# Reading a Nanobody Interface Through Its Mutations

How does a small protein hold a surface that is greasy in one place, acidic in another and, between the two, mostly exposed backbone? The target here poses that problem. It is a 3-dehydroquinate synthase N-terminal domain-containing protein from Erysipelotrichales, and the sequence shown may be one domain of it. The binder is a nanobody, a single antibody domain that makes contact mainly through three loops, CDR1, CDR2 and CDR3. All structures and binding outcomes below are computed estimates, and only experiment could confirm them.

Target sequence: MSETKKRVYTGRGITRKLKAYIPETDNMMILCETSVCEAVVNRICHQFPQAAVYMAVTSQHMNTFDAMEAIVHFLYHKGFRKHSSMLIVGGQQLKALGGFTASSYYCGIDYMYIPVSEQLTQHDRADICGIDLLGITDVLQAAYAPCAVFQDAEIFELMNAESYDF

Starting nanobody: QVQLQESGGGLVQAGGSLRLSCAASGRTIFIYARGWFRQAPGKEREFVAAINLGRDKTNYADSVKGRFTISRDNAKNTVYLQMNSLKPEDTAVYYCAARALGEDGTWSSYWGQGTQVTVSS

Predicted complex (target, then binder):
């Protein structure tokens, strides 16, 4: 059973100065997904130039064992070990995928979560992270809370950005 | 690095249809969006259509709305542009594009070589 030390920060613009809330950024992975707009990705990634960025493909069934294996492969080959951390930016399925991976990687690494819509702030109360396997939804589960959640209405507003800069 | 290859261009009479394809190949990188642009002789390259691969959100230039449809086949790493009700004004070299994010958090844009579409009256 994991111990919950979750801190929920709520406020407009708190994601502009994430370093004020995240004291250790060495060996940090930023886990994003393709449904997250470029403006939000830039808001987060520009603050952590030494972090390694992983962009998962958004899909209805993205929280799979194969996706978890790919994330573990990424962490391991970047040299991130038991003192690494994960900053998750996206939806509920990405949080489940990243949170489950964090719970099992070297007996657990810390993760933090930035929801990208107001609706997502209502769905994280149980902190159950599920992985699909053998075509069975959430057959693997971990009760593993993020150490921080950053709820910022500016992120929700940025997600309405529509431009592509090719 | 991503390489993009267009195909499906050619000569067609006004009112006709063509389907362009753009296959992506090369080293694995995180592709965020795919798009189509076109350039007629003597004009600047203009936006035609784009699709965000994670949101399935499409955008179209006003001049092609209702006539052109962008779509994708992720298994083949390919995007398509279905062009219906073609007009002589659609005559151009059509380029596909990709927008990708690197593991260091930097964005890159990739372009194909282009395929000629000619619409005769």
């Amino acid at each position: 059973m994991s111990e919950t030390k979750k801190r929920v920060y709520t406020g407009r613009g708190i994601t502009r100065k994430l370093k004020a809330y995240i004291p250790e950024t060495d060996n940090m992975m930023i886990l994003c997904e393709t449904s997250v707009c470029e403006a939000v990705v830039n808001r987060i990634c520009h603050q952590f130039p030494q972090a390694a960025v992983y962009m998962a493909v958004t899909s209805q069934h993205m929280n799979t064992f194969d996706a978890m294996e790919a994330i573990v492969h990424f962490l391991y080959h970047k040299g991130f070990r038991k003192h690494s951390s994960m900053l998750i930016v996206g939806g509920q399925q990405l949080k489940a995928l990243g949170g489950f991976t964090a719970s099992s990687y070297y007996c657990g690494i810390d993760y933090m979560y930035i929801p990208v819509s107001e609706q997502l702030t209502q769905h994280d109360r149980a902190d159950i992270c599920g992985i699909d396997l053998l075509g069975i939804t959430d057959v693997l589960q971990a009760a593993y809370a993020p150490c921080a959640v950053f709820q910022d209405a500016e992120i929700f507003e940025l997600m309405n950005a529509e431009s592509y800069d090719f | 690095q991503v390489q993009l290859q267009e195909s499906g261009g050619g000569l067609v009479q006004a009112g006709g249809s063509l389907r362009l394809s753009c296959a992506a190949s090369g080293r694995t990188i995180f592709i965020y969006a795919r798009g189509w642009f076109r350039q007629a002789p003597g004009k600047e390259r203009e936006f035609v259509a784009a699709i965000n691969l994670g949101r399935d959100k499409t955008n179209y230039a006003d001049s092609v709305k209702g006539r052109f449809t962008i779509s994708r086949d992720n298994a083949k790493n390919t995007v398509y542009l279905q062009m219906n009700s073609l007009k002589p004004e659609d005559t151009a070299v059509y380029y596909c594009a990709a927008r990708a994010l690197g593991e260091d958090g930097t964005w890159s844009s990739y372009w194909g070589q282009g395929t000629q579409v000619t619409v005769s009256s």

Residues are numbered sequentially along each chain, not by an antibody scheme.

The target's site combines acids (E38, E162, D165), aromatic rings (Y164, F166), nonpolar side chains (V41, V53, M55) and a loop running from T34 to C37. In the starting model, the binder's CDR1 lies over that loop, CDR2 reaches toward E162 and Y164, and CDR3 spans E38, M55 and F166. Each variant below is made from the working design, meaning the best design so far.

## 1. Y32Q

Y32 sits in CDR1. In the starting design it packs against the target's T34, V36, C37 and Y164, and its side chain hydrogen-bonds to the backbone of V36 and E38. The mutation replaces a large aromatic ring with a smaller, flexible amide.

For the Y32Q variant, binding to the target probably persists unchanged, so the starting design remains the working design. Q32 keeps only the hydrogen bond to the V36 backbone. Small packing gains by neighboring I29, F30 and A33 may offset the lost ring contacts.

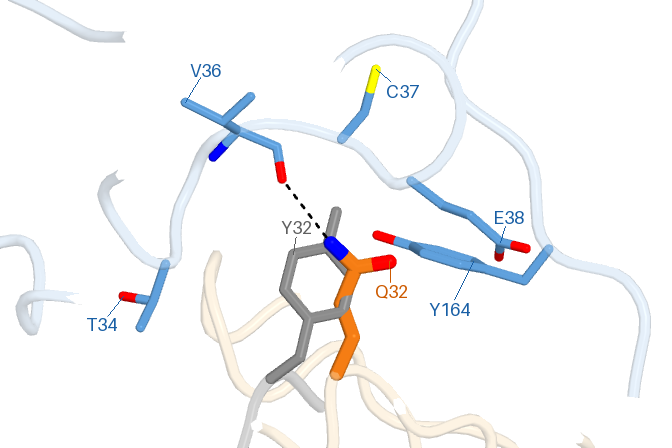
Y32Q beside the target's T34, V36, C37, E38 and Y164, with the old side chain in gray, the new one in orange and target residues in blue. In every panel, a dashed line is a polar contact in that particular model; the text counts only contacts that most of the models share.

## 2. W107F

W107, in CDR3, packs on the target's E38 and V41 and hydrogen-bonds to N42. Phenylalanine is also aromatic, but it is smaller and cannot form that hydrogen bond.

In silico, the W107F variant's affinity improves over the running best, and F107 is carried forward. The new ring packs on E38, V41 and N42. Plausibly, a purely nonpolar ring suits this spot beside V41 well enough to make up for the lost hydrogen bond, though the contacts alone do not fully account for a gain.

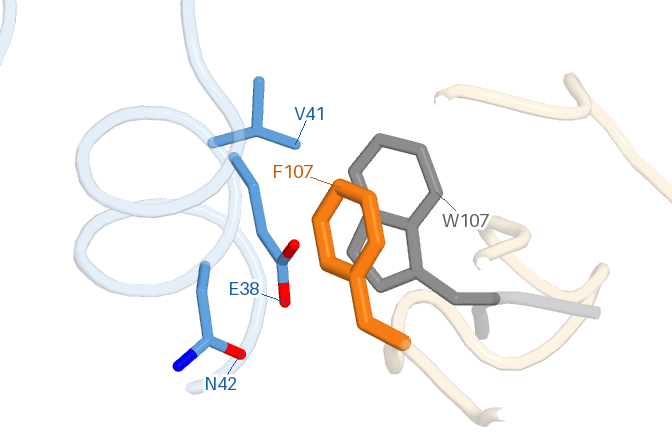
W107F beside the target's E38, V41 and N42.

## 3. Y32P

Position 32 comes up again, now with F107 in place. In this working design Y32 packs on the target's C37 and E38 and hydrogen-bonds to the backbone of E38. Proline offers a small, rigid, nonpolar side chain instead.

As for Y32P, it is predicted to hurt binding to the target, and the working design keeps Y32. P32 makes no lasting contact with the target. The likely reason is simple: proline's side chain cannot hydrogen-bond and offers little surface for packing.

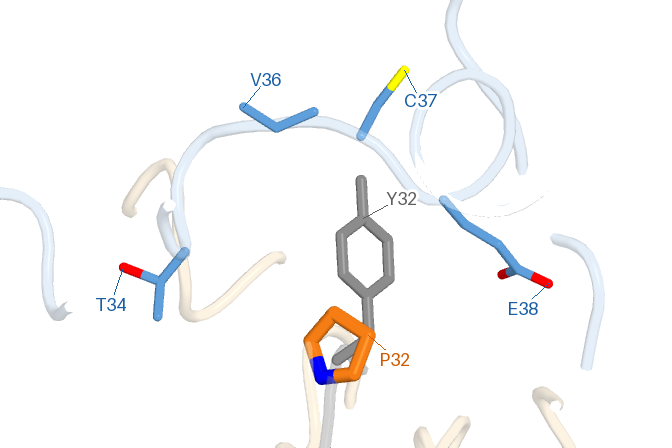
Y32P beside the target's T34, V36, C37 and E38.

## 4. N52P

N52 lies in CDR2, where it packs on the target's Y164. Proline removes its polar amide and stiffens the backbone.

Within the binder, the N52P change is predicted to decrease affinity for the target by a large margin, and it is not kept. P52 loses the contact with Y164, and two CDR1 and CDR3 contacts also vanish: I29 with M55, and R99's packing on E38. Because the losses extend beyond position 52, proline's rigidity may be disturbing how the loops sit together.

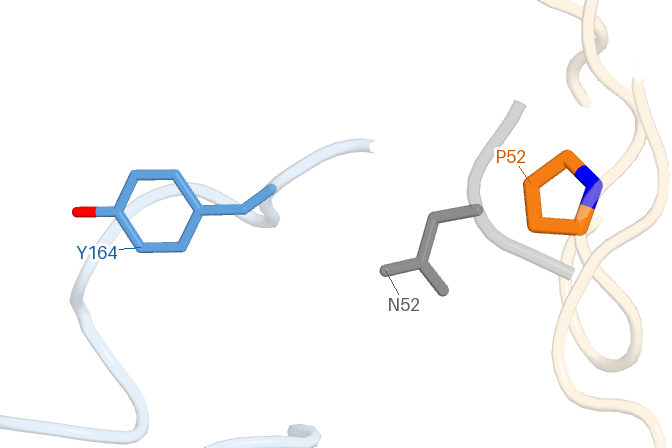
N52P beside the target's Y164.

## 5. A33L and K57T

Two mutations arrive together. A33, in CDR1, packs on the target's Y164 and F166. K57, in CDR2, forms a salt bridge with E162. The first mutation enlarges a nonpolar side chain, while the second exchanges a long, charged one for a short, polar one.

For the A33L and K57T variant, binding to the target probably improves greatly, and both mutations join the working design. L33 touches the same two aromatic residues, and T57 hydrogen-bonds to E162 and Y164 while packing on E162. Leucine may cover more nonpolar surface than alanine does, but the pair was tested together, so neither mutation can claim the gain.

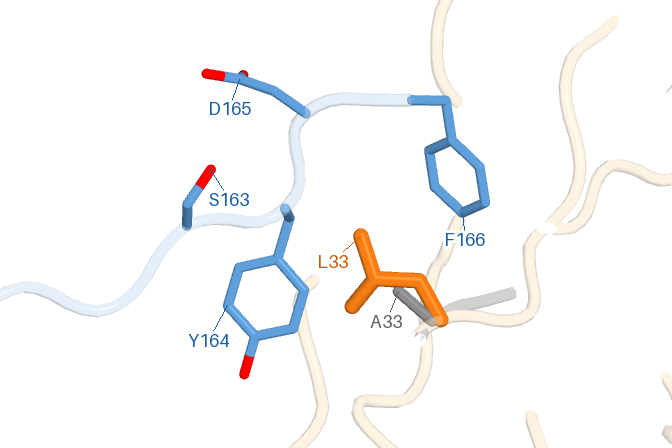
A33L beside the target's S163, Y164, D165 and F166.

## 6. R34M

R34 is a CDR1 residue at the margin of the interface, with only a marginal contact to the target's F166. Methionine removes its positive charge.

In silico, the R34M variant's affinity is on par with the running best, and R34 stays. M34 has the same marginal contact with F166. A residue that contributes so little can probably change without much consequence, even though R55 gains a salt bridge with E162 in this model.

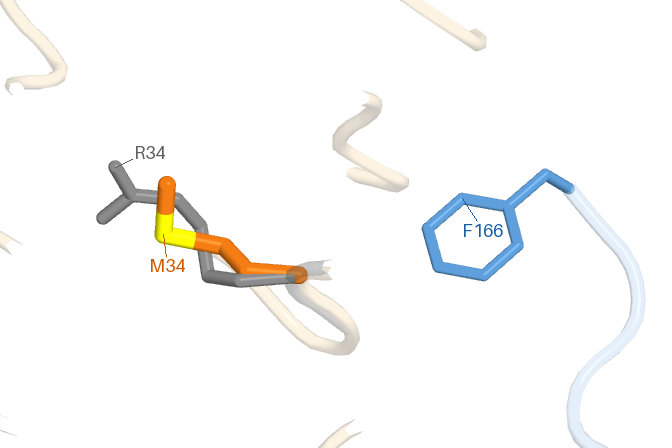
R34M beside the target's F166.

## 7. N52E and R55I

Both mutations fall in CDR2. N52 has slight contact with the target's E162, S163 and Y164. R55 does more: it packs on S35, and its side chain hydrogen-bonds to the backbone of S35 and M159. The variant places an acid at 52 and a nonpolar side chain at 55.

Taken together, N52E and R55I are predicted to hurt binding to the target severely, and neither is adopted. The model finds no reliable placement for this variant, so its new contacts cannot be read. Adding an acid near E162 invites charge repulsion, and isoleucine cannot replace arginine's hydrogen bonds, but the two effects remain unseparated.

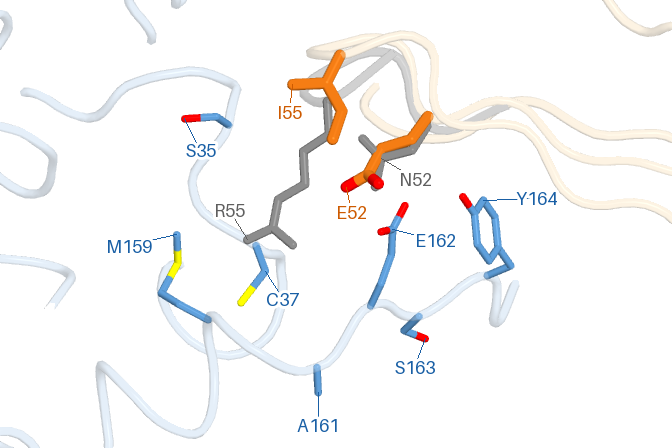
N52E and R55I, with the variant laid onto the earlier design's pose, near the target's S35, C37, M159, A161, E162, S163 and Y164.

## 8. L33S and S109R

L33 packs on the target's Y164 and F166. S109, in CDR3, only grazes F166. The variant makes position 33 small and polar and position 109 long and charged.

Within the binder, the L33S and S109R changes are predicted to decrease affinity for the target sharply, so the working design is unchanged. S33 retains packing on F166 but loses Y164, while R109 now packs on F166. The loss of nonpolar surface at 33 is a reasonable suspect, although the added arginine could also be responsible.

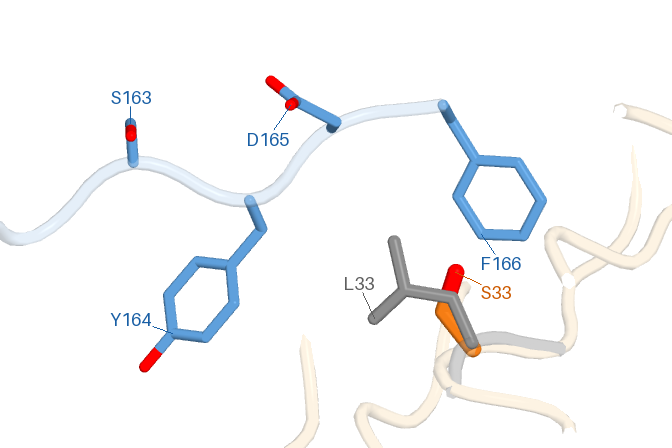
L33S beside the target's S163, Y164, D165 and F166.

## 9. T57R and F107R

Two arginines are introduced. T57 hydrogen-bonds to the target's E162 and Y164 and packs on E162; F107 packs on E38, V41 and N42. Both sites have an acid within reach.

For the T57R and F107R variant, binding to the target probably deteriorates badly, and both mutations are dropped. Yet the expected salt bridges do form, R57 with E162 and R107 with E38, and R107 also hydrogen-bonds to N42. What disappears is F107's packing on V41 and T57's hydrogen bond to Y164. New charge pairs may not repay those losses, but the pair cannot be untangled.

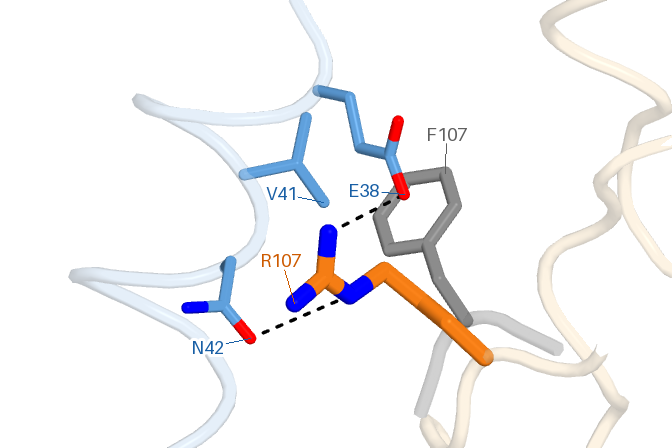
F107R beside the target's E38, V41 and N42.

## 10. F30Y

F30, in CDR1, packs on the target's T34 and M55. Tyrosine keeps the ring and adds a hydroxyl group.

In silico, the F30Y variant's affinity is on par with the running best, and F30 stays. Y30 preserves both packing contacts and gains a hydrogen bond to the backbone of T34. Nearby, I29 loses V53 and Y32 loses C37, which may cancel the benefit.

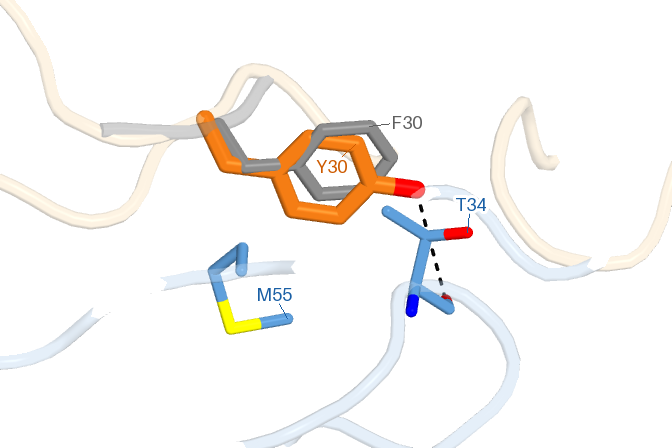
F30Y beside the target's T34 and M55.

## 11. R99N

R99, in CDR3, packs on the target's E38 and F166 and forms a salt bridge with E38. Asparagine is shorter and uncharged.

As for R99N, it is predicted to hurt binding to the target, and R99 is retained. N99 still hydrogen-bonds to E38, but the salt bridge and the packing on F166 are gone. A neutral side chain probably answers the acid less strongly than arginine does.

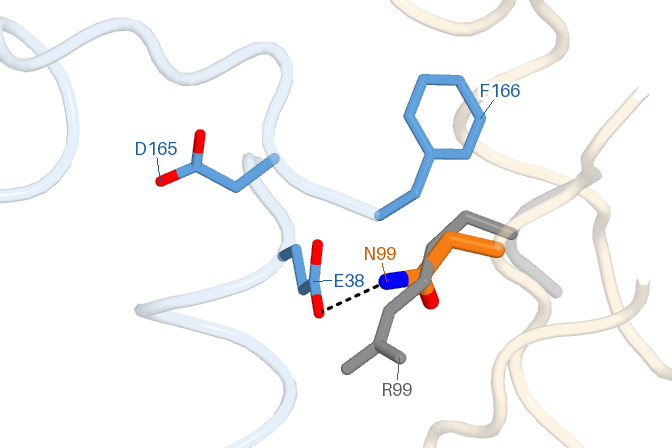
R99N beside the target's E38, D165 and F166.

## 12. Y32Q, revisited

The first mutation returns in a changed setting, with L33, T57 and F107 now present. Here Y32 packs on the target's C37 and E38 but makes no hydrogen bond.

Within the binder, the Y32Q change is now predicted to increase affinity for the target, and Q32 joins the working design. Its side chain hydrogen-bonds to the backbone of both V36 and E38, and R55 gains a salt bridge with E162. In the starting design, tyrosine already made those two backbone bonds, which may be why the same swap brought no advantage there.

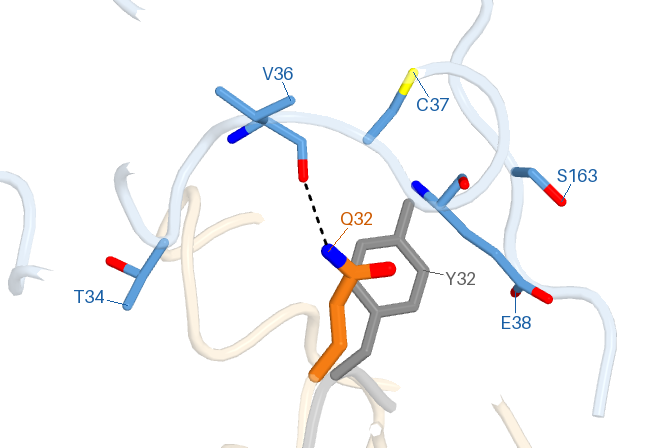
Y32Q beside the target's T34, V36, C37, E38 and S163.

## 13. N52R and N59D

These CDR2 mutations place a base at 52 and an acid at 59. N52 lightly touches the target's E162 and Y164, and N59 packs on Y164.

For the N52R and N59D variant, binding to the target probably deteriorates greatly, so both asparagines stay. R52 hydrogen-bonds to the backbone of S163, and D59 still packs on Y164. T58, however, loses its backbone hydrogen bond to Y164. These contacts do not explain so large a drop, and the two mutations are not separated.

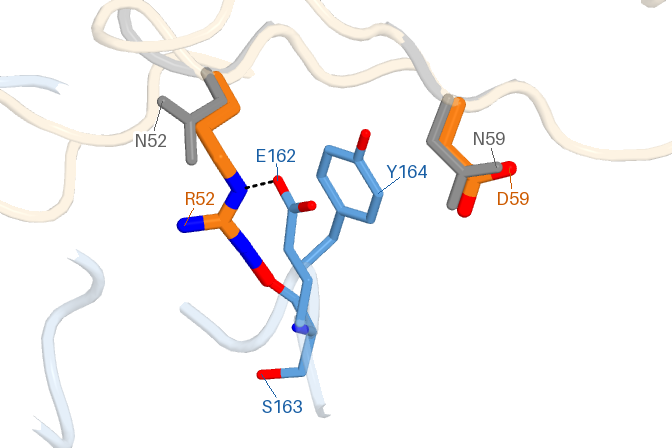
N52R and N59D beside the target's E162, S163 and Y164.

## 14. I29Y

I29, in CDR1, packs on the target's V53 and M55, two nonpolar strand residues. Tyrosine is larger and partly polar.

In silico, the I29Y variant's affinity declines relative to the running best, and I29 remains. Y29 gains hydrogen bonds to the backbone of V53 and M55 but no longer packs on V53. In CDR2, R55 and T57 both lose their bonds to E162. The bulkier side chain may be gaining locally at the expense of the wider fit.

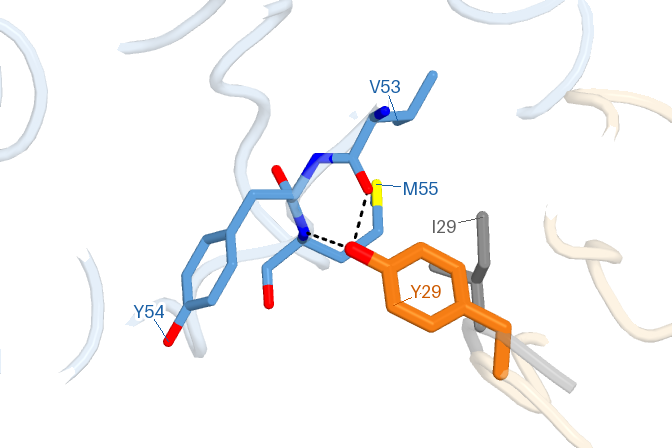
I29Y beside the target's V53, Y54 and M55.

## 15. T57Y

T57 hydrogen-bonds to the target's E162 and Y164. Tyrosine also carries a hydroxyl group, but on a much larger aromatic side chain.

As for T57Y, it is predicted to hurt binding to the target severely, and T57 stays. Y57 packs on D66, A67 and A70 instead, away from its former partners, and T58 loses its backbone bond to Y164. The side chain is probably too large for the space that threonine occupies.

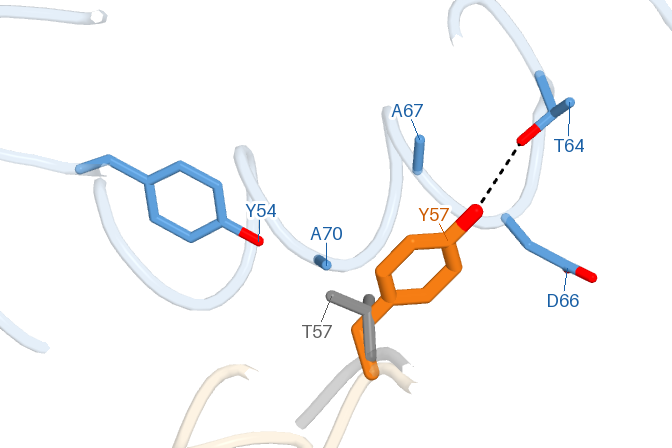
T57Y, with the old binder laid onto the new pose, near the target's Y54, T64, D66, A67 and A70.

## 16. T58W

T58, next along CDR2, hydrogen-bonds to the target's Y164 through its own backbone. Tryptophan is a drastic change in side-chain size.

Within the binder, the T58W change is not predicted to alter affinity for the target, and T58 is kept. W58 makes the same backbone hydrogen bond. Since the contact does not depend on the side chain, its tolerance is understandable.

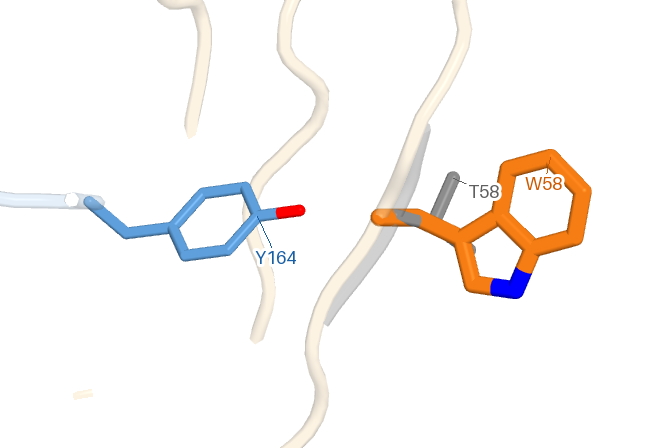
T58W beside the target's Y164.

## 17. G35A and A97Y

G35, in CDR1, has a marginal contact with the target's F166, and A97, in CDR3, packs on it. Both mutations add bulk, slightly at 35 and heavily at 97.

For the G35A and A97Y variant, binding to the target probably deteriorates sharply, and neither mutation is kept. Y97 still packs on F166, but A50 loses both Y164 and F166, and T57 loses its bond to E162. Crowding around F166 is a plausible cause, though the share of each mutation is unknown.

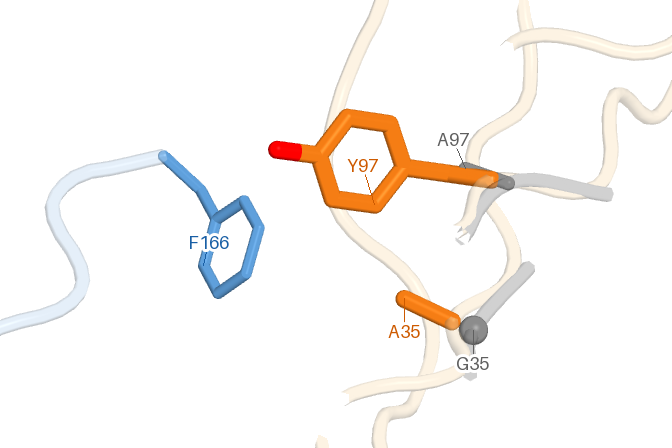
G35A and A97Y beside the target's F166.

## The final design

The best design overall carries Y32Q, A33L, K57T and W107F, and its predicted binding is far better than that of the starting nanobody.

Final nanobody: QVQLQESGGGLVQAGGSLRLSCAASGRTIFIQLRGWFRQAPGKEREFVAAINLGRDTTNYADSVKGRFTISRDNAKNTVYLQMNSLKPEDTAVYYCAARALGEDGTFSSYWGQGTQVTVSS

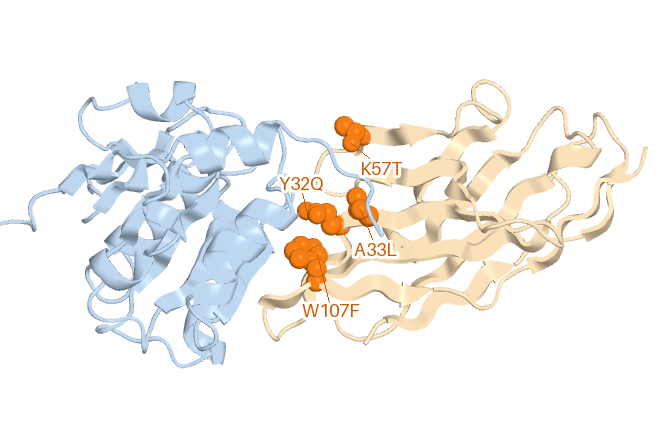
The whole final complex, with the target in pale blue, the binder in pale orange and the side chains that differ from the start as orange spheres.

## What this target wants from a binder

The predictions favor a binder that matches each patch of the site with its own chemistry. Against the target's V53 and M55, binder position 29 favors isoleucine over tyrosine, while position 30 accepts either phenylalanine or tyrosine. At position 32, a side chain that can hydrogen-bond to the backbone of V36 and E38 is favored. Glutamine does this in the final design, but its advantage depends on the surrounding residues, and proline is a poor choice.

Around Y164 and F166, the results are consistent with a nonpolar leucine at 33 and little added bulk at 35 and 97, although every test at these positions came in a pair. Position 57 favors a small, polar threonine near E162: tyrosine alone does badly, while the evidence against lysine and arginine comes only from paired changes. Position 52 is best left as asparagine. Proline alone is costly there, and both charged replacements fail in company. R55 offers useful bonds to S35, M159 and E162, but its own importance is not isolated.

Near E38, arginine at 99 supplies a matching charge that asparagine does not. At 107, phenylalanine is favored over tryptophan, and arginine fares poorly as part of a pair, even with a new salt bridge. Positions 34 and 58 tolerate the changes tried.

The broader lesson is to judge a mutation by what it gives up as well as what it gains. A new hydrogen bond or salt bridge is no guarantee of better predicted binding if it costs nonpolar packing or disturbs neighboring loops.